The target is a sensor histidine kinase/response regulator from Bacteroidaceae, possibly just one domain of it: MKLRGKLLGLTESDEVKLPEIKSNDSALMERVMRSIQENIANPDFSVESLAEAVGLSRVQLHRKLKELTGLPASDLIRNVRMKHAATLLKENKVNIAQVAYAVGYTNQTYFSTCFRKYWGVSPTDYIEKVSQ

The starting antibody Fv, with its heavy (HC) and light (LC) chains each numbered sequentially: VH: EVQLVESGGGLVQPGGSLRLSCAASGFSFSFYDMNWVRQAPGKGLEWVANIEFLSGTTYYVDSVRGRFTISRDNAKNSLYLQMNSLRAEDTAVYYCARQLLFFLSPGSLYFDYWGQGTLVTVSS VL: DIQMTQSPSTLSASVGDRVTITCRASQSINNNLAWYQQKPRKAPKLLIYKASSLQSGVPSRFSGSGSGTEFTLTISSLQPDDFATYYCQQEYLFTTTFGGGTKVEIK

Nothing here was tested at the bench: all structures and effects on binding are computed predictions.

The first variant carries LC L54F in CDR-L2, where Leu54 has no lasting target contact. How would you describe its impact on binding relative to the parent, the best design so far?

Prediction: Negligible, most likely. The pose shifts, but Phe54 finds no partner either, probably lying too far from the target to matter. The parent stays.

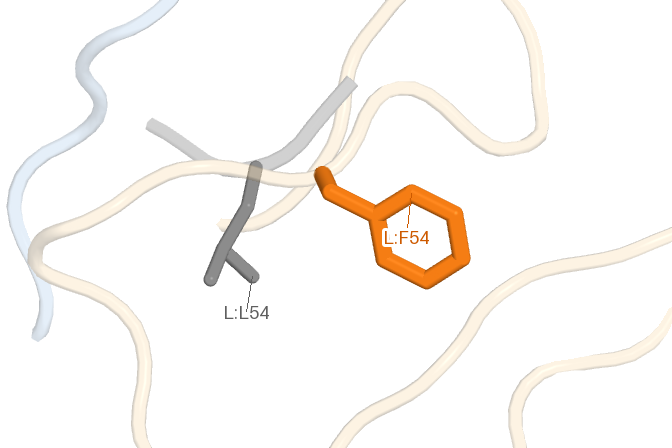
LC L54F, with the old side chain gray and the new one orange; target residues, blue in other close-ups, are too distant to appear. The close-ups each come from a single predicted structure, whose polar contacts are dashed; only those that persist from model to model count as bonds in the text.

Next come HC L101H and L104G in CDR-H3, with LC F94L in CDR-L3. The leucines graze target Ile21 and Thr69, respectively, while LC Phe94 rests against target Ala86 and Tyr126. Is this combination favourable for binding?

Prediction: No, unfavourable. HC His101 and Gly104 make only glancing contacts, and LC Leu94 moves to target Trp119. Lost aromatic packing may contribute, though no replacement is tested alone. The parent stays.

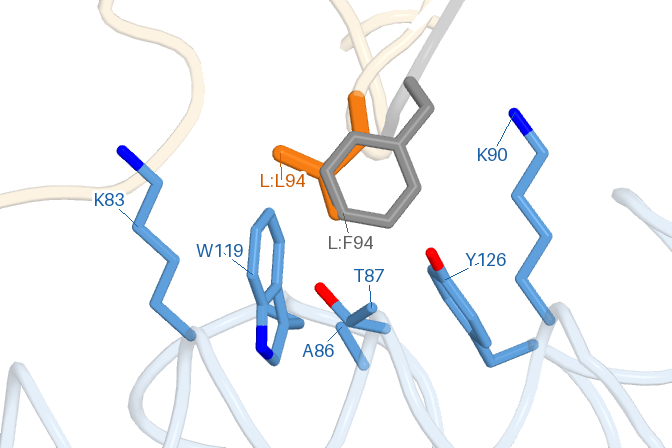
LC F94L near target Ala86, Trp119 and Tyr126.

In CDR-H3, HC Phe102 packs against target Met33, Asn79, Val80 and Lys83, and HC Phe103 against target Thr69, Leu71 and Leu76. True or false: HC F102L with F103L would favour binding.

Prediction: False; it would disfavour binding. HC Leu102 merely brushes target Tyr118, while HC Leu103 keeps target Leu76 and gains a backbone hydrogen bond to Asn79. The smaller side chains probably fill this largely nonpolar surface less well. Neither is kept.

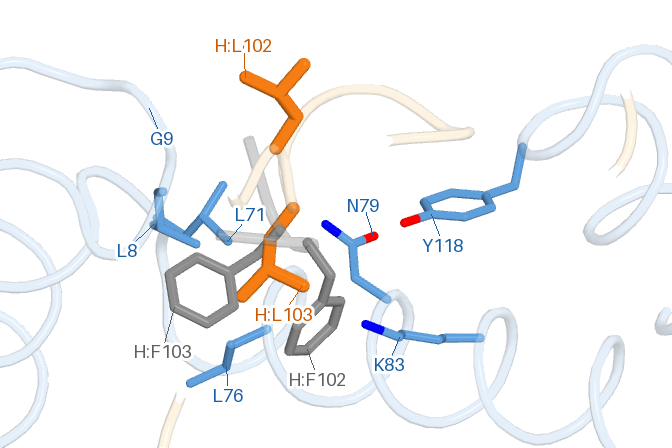
HC F102L and F103L near target Leu76, Asn79 and Tyr118.

LC L54W puts tryptophan in place of the CDR-L2 leucine that has no steady partner. Does the variant bind more or less avidly?

Prediction: Apparently neither; binding looks unchanged. LC Trp54 only skims target Lys6, and new packing of HC Leu104 against target Leu18 and Pro19 brings no net benefit. As with phenylalanine, the site seems too peripheral to reward bulk. The parent stays.

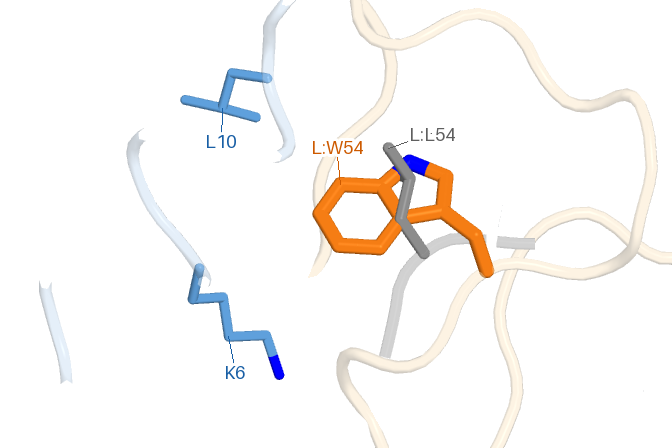
LC L54W near target Lys6 and Leu10.

HC F103I changes the ring lying against target Thr69, Leu71 and Leu76, while LC Y92K changes a CDR-L3 tyrosine resting on target Lys129. How well does this variant bind?

Prediction: Probably less well than the parent. HC Ile103 keeps the same partners, but LC Lys92 hardly reaches target Lys129. Trading a ring for a positive charge beside lysine is a plausible cost, although isoleucine may also fit less snugly. Both are dropped.

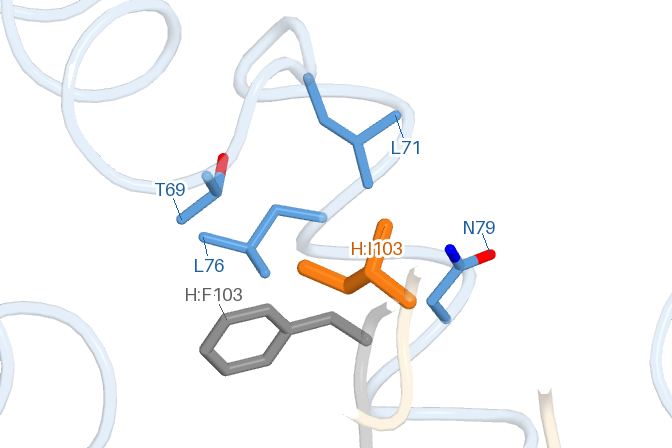
HC F103I beside target Thr69, Leu71 and Leu76.

Another variant combines HC Y32R, Y59R and F102M. Tyr32 in CDR-H1 grazes target Glu20, Tyr59 in CDR-H2 packs against target Lys90, and Phe102 lies against target Met33, Asn79, Val80 and Lys83. Is complex formation favoured or disfavoured?

Prediction: Disfavoured. HC Arg32 and Met102 hold no steady contacts, and HC Arg59 brings a positive charge close to target Lys90. Repulsion and lost packing could both contribute. The parent stays.

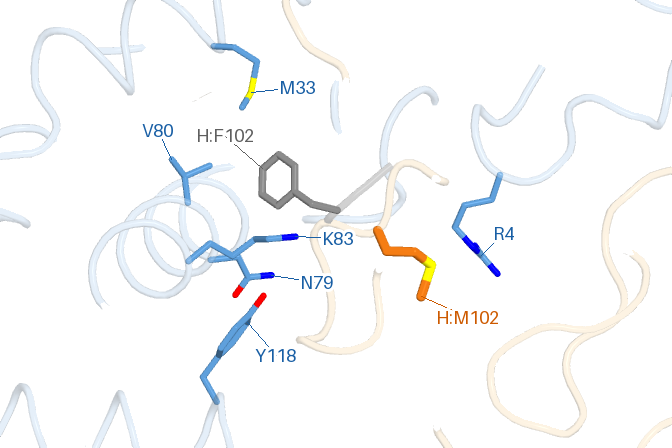
HC F102M with target Met33, Asn79, Val80 and Lys83.

HC Ser30 in CDR-H1 hydrogen-bonds to target Glu30, whereas HC Ser55 in CDR-H2 has no stable partner. How would you describe the impact of HC S30K with S55F on binding?

Prediction: Positive, most likely. HC Lys30 forms a salt bridge with target Glu30 and a hydrogen bond to Ser26. HC Phe55 spreads across target Gln37, Val80, Lys83 and His84. Charge pairing and newly covered helical surface could each help, apparently outweighing a lost backbone hydrogen bond from HC Leu54 to target Gln37. This variant becomes the parent.

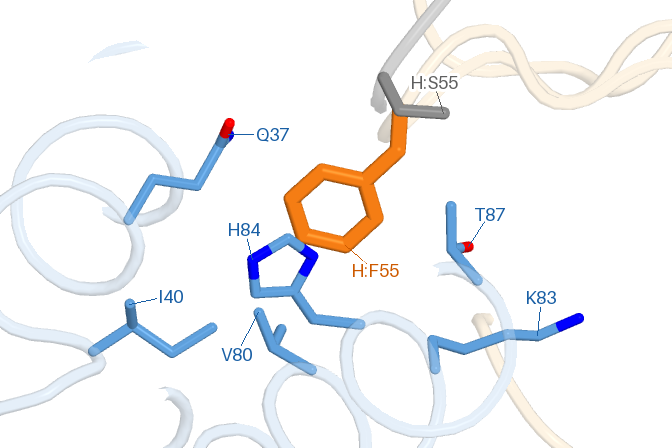
HC S55F among target Gln37, Val80, Lys83 and His84.

HC F31Y adds a hydroxyl to the CDR-H1 ring that contacts target Ile21, Ser26, Met29 and Glu30. Is this a favourable change for binding?

Prediction: Yes, favourable. HC Tyr31 retains target Ile21 and Met29, and HC Phe102 gains packing against target Val16. However, HC Lys30 and LC Tyr92 lose hydrogen bonds to target Ser26 and Lys129, respectively, so the contacts do not readily explain the gain. The replacement is carried forward.

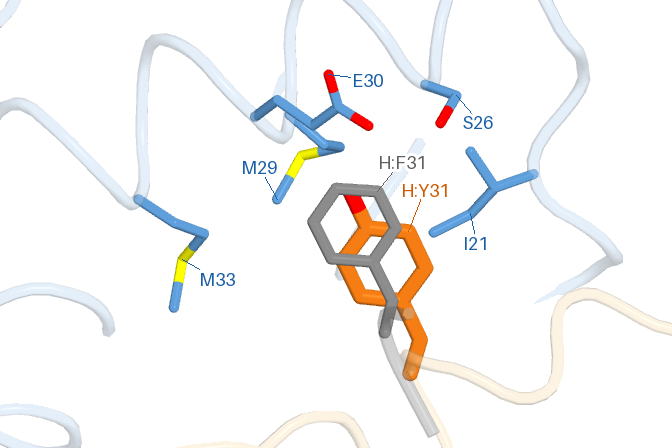
HC F31Y beside target Ile21 and Met29.

In this parent, HC Asp33 in CDR-H1 lightly touches target Lys83, while HC Tyr59 packs against target Lys90 and hydrogen-bonds to Tyr126. True or false: HC D33S with Y59N would favour binding.

Prediction: False; it would strongly disfavour binding. HC Ser33 loses touch with the target, and HC Asn59 offers only a hydrogen bond to target Lys90. Removing a negative charge near one lysine and a ring against another may both be costly. The parent stays.

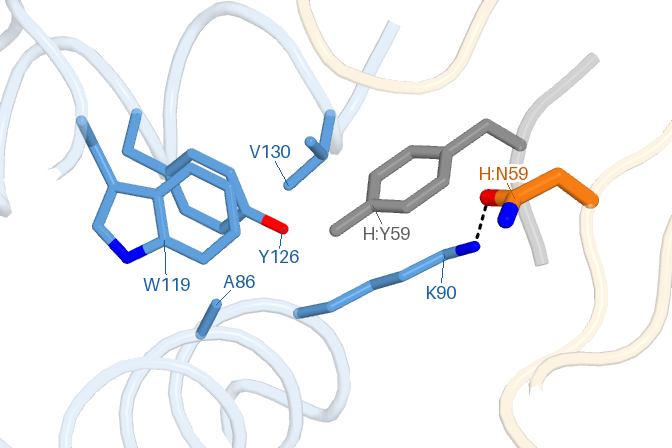
HC Y59N near target Lys90 and Tyr126.

HC Phe55 now covers target Gln37, Val80, Lys83, His84 and Thr87, and HC Leu101 meets target Leu18 through packing and a backbone hydrogen bond. After HC F55P with L101E, does the variant bind more or less avidly?

Prediction: Far less avidly, it seems. No reliable pose emerges, so new contacts cannot be assigned. Proline removes the ring and constrains the backbone, while glutamate puts charge where there was nonpolar packing; either could be disruptive. Neither is kept.

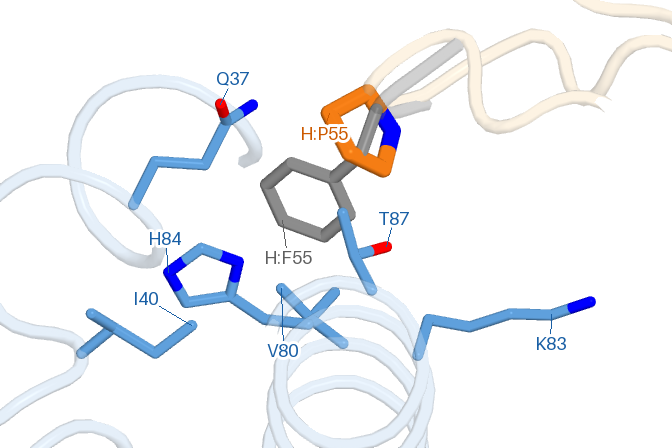
HC F55P laid onto the parent's pose, near target Val80, Lys83 and His84.

Next are HC F27A, F103I and L104I. Phe27 in CDR-H1 grazes target Glu20, Phe103 contacts target Leu18, Met29, Met33, Thr69 and Leu76, and the Leu104 backbone hydrogen-bonds to target Tyr118. How well does this variant bind?

Prediction: Probably far less well than the parent. HC Ala27 still grazes target Glu20, but HC Ile103 trades its packing for a backbone hydrogen bond to target Asn79. HC Ile104 moves to target Pro19, Thr69 and Leu71. Adjacent beta-branched residues may rearrange the loop, though the cause is not isolated. The parent stays.

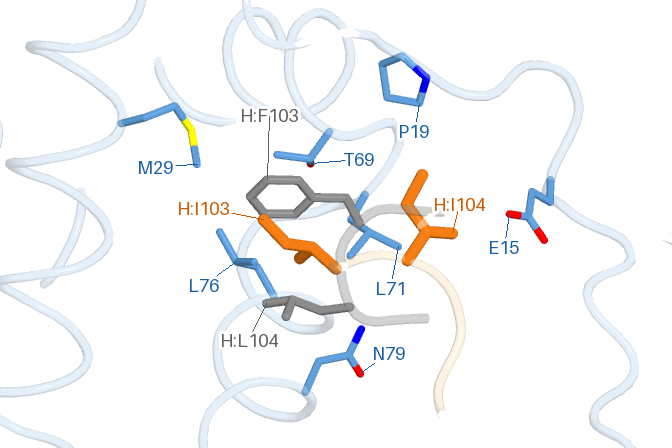
HC F103I and L104I near target Pro19, Thr69, Leu71 and Asn79.

HC L104P and P106G come with LC E91G. In CDR-H3, Leu104 makes a backbone hydrogen bond to target Tyr118 and Pro106 packs against it; Glu91 in CDR-L3 has no steady target contact. Is complex formation favoured or disfavoured?

Prediction: Favoured. HC Pro104 only brushes target Lys83 and Tyr118, but HC Gly106, which has the amide hydrogen proline lacks, bonds backbone to backbone with target Tyr118. HC Tyr31 and Tyr32 gain packing against target Leu18, while HC Arg98 loses its salt bridge to target Glu20. A better loop shape may explain the gain, though credit cannot be divided. All three enter the new parent.

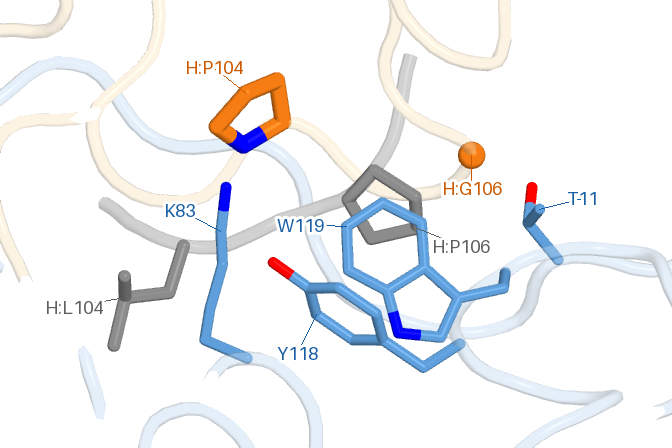
HC L104P and P106G near target Lys83 and Tyr118.

HC Phe55 still spans target Gln37, Val80, Lys83, His84 and Thr87, and LC Lys50 in CDR-L2 forms a salt bridge with target Glu15. How would you describe the impact of HC F55L with LC K50Y on binding?

Prediction: Strongly negative, most likely. The binder adopts a different pose, with HC Leu55 retaining only target Thr87 and LC Tyr50 finding no steady partner. Both the broad ring and the charge pair may have anchored the parent, which stays.

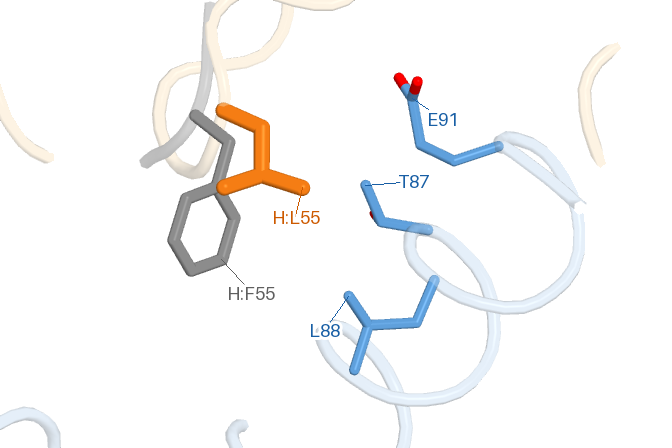
HC F55L near target Thr87, Leu88 and Glu91.

HC F55I changes that same ring, alongside LC N30S in CDR-L1, where Asn30 hydrogen-bonds to the backbone of target Leu8 and packs against Gly9. Is this pair favourable for binding?

Prediction: No, strongly unfavourable. HC Ile55 reaches only target His84 and Thr87, LC Ser30 loses contact, and HC Glu52 loses its salt bridge to target Lys83. Like leucine, isoleucine seems to cover too little of this surface, though the LC replacement may share the cost. The parent stays.

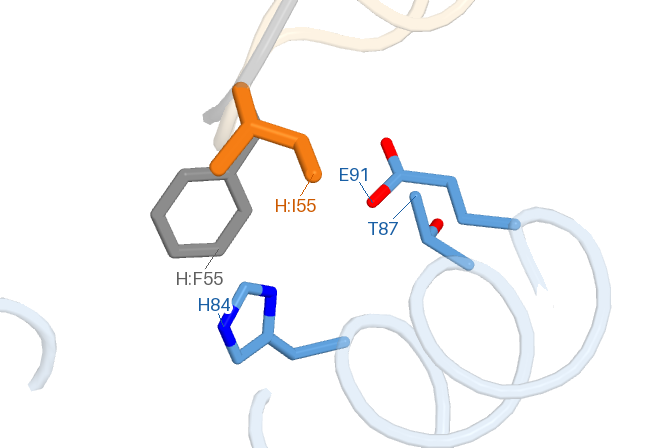
HC F55I near target His84 and Thr87.

The best design overall carries HC S30K, F31Y, S55F, L104P and P106G with LC E91G. It has a confidently modelled interface and is predicted to bind far better than the starting antibody: VH: EVQLVESGGGLVQPGGSLRLSCAASGFSFKYYDMNWVRQAPGKGLEWVANIEFLFGTTYYVDSVRGRFTISRDNAKNSLYLQMNSLRAEDTAVYYCARQLLFFPSGGSLYFDYWGQGTLVTVSS VL: DIQMTQSPSTLSASVGDRVTITCRASQSINNNLAWYQQKPRKAPKLLIYKASSLQSGVPSRFSGSGSGTEFTLTISSLQPDDFATYYCQQGYLFTTTFGGGTKVEIK

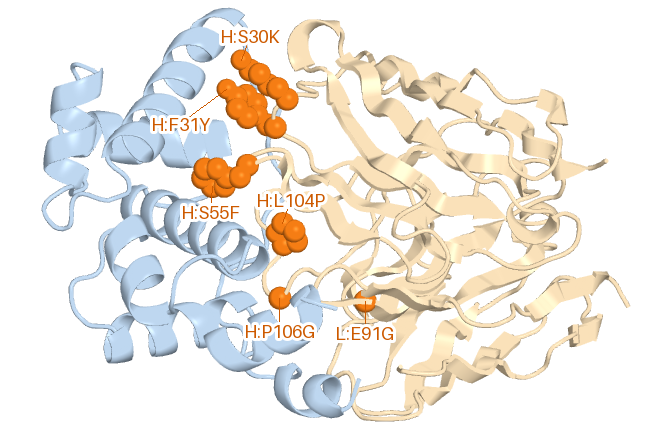
The final complex, with the target pale blue, the binder pale orange and the changed side chains as orange spheres.

The predictions favour aromatic coverage of the target's helices, with HC Phe55 across target Gln37, Val80, Lys83, His84 and Thr87, HC Phe103 against target Leu76, Asn79, Val80 and Lys83, and HC Tyr59 against target Lys90. Rings also suit the neighbourhood of target Leu18, reached by HC Tyr31, Tyr32 and Phe102. LC Tyr92 covers target Arg4, Leu7 and Leu8, while LC Leu93 and Phe94 meet target Trp119.

They also favour complementary polar groups: acidic HC Asp33 and Glu52 at target Lys83, basic LC Lys50 at target Glu15, LC Asn30 at the target Leu8 backbone, and a CDR-H3 shape that pairs with the backbone of target Val16 and Tyr118. They argue against nonaromatic side chains at HC 55, 59, 102 and 103 and against positive charges beside target Lys90 or Lys129, although those replacements always came with others. Extra bulk at LC 54 offers no predicted benefit.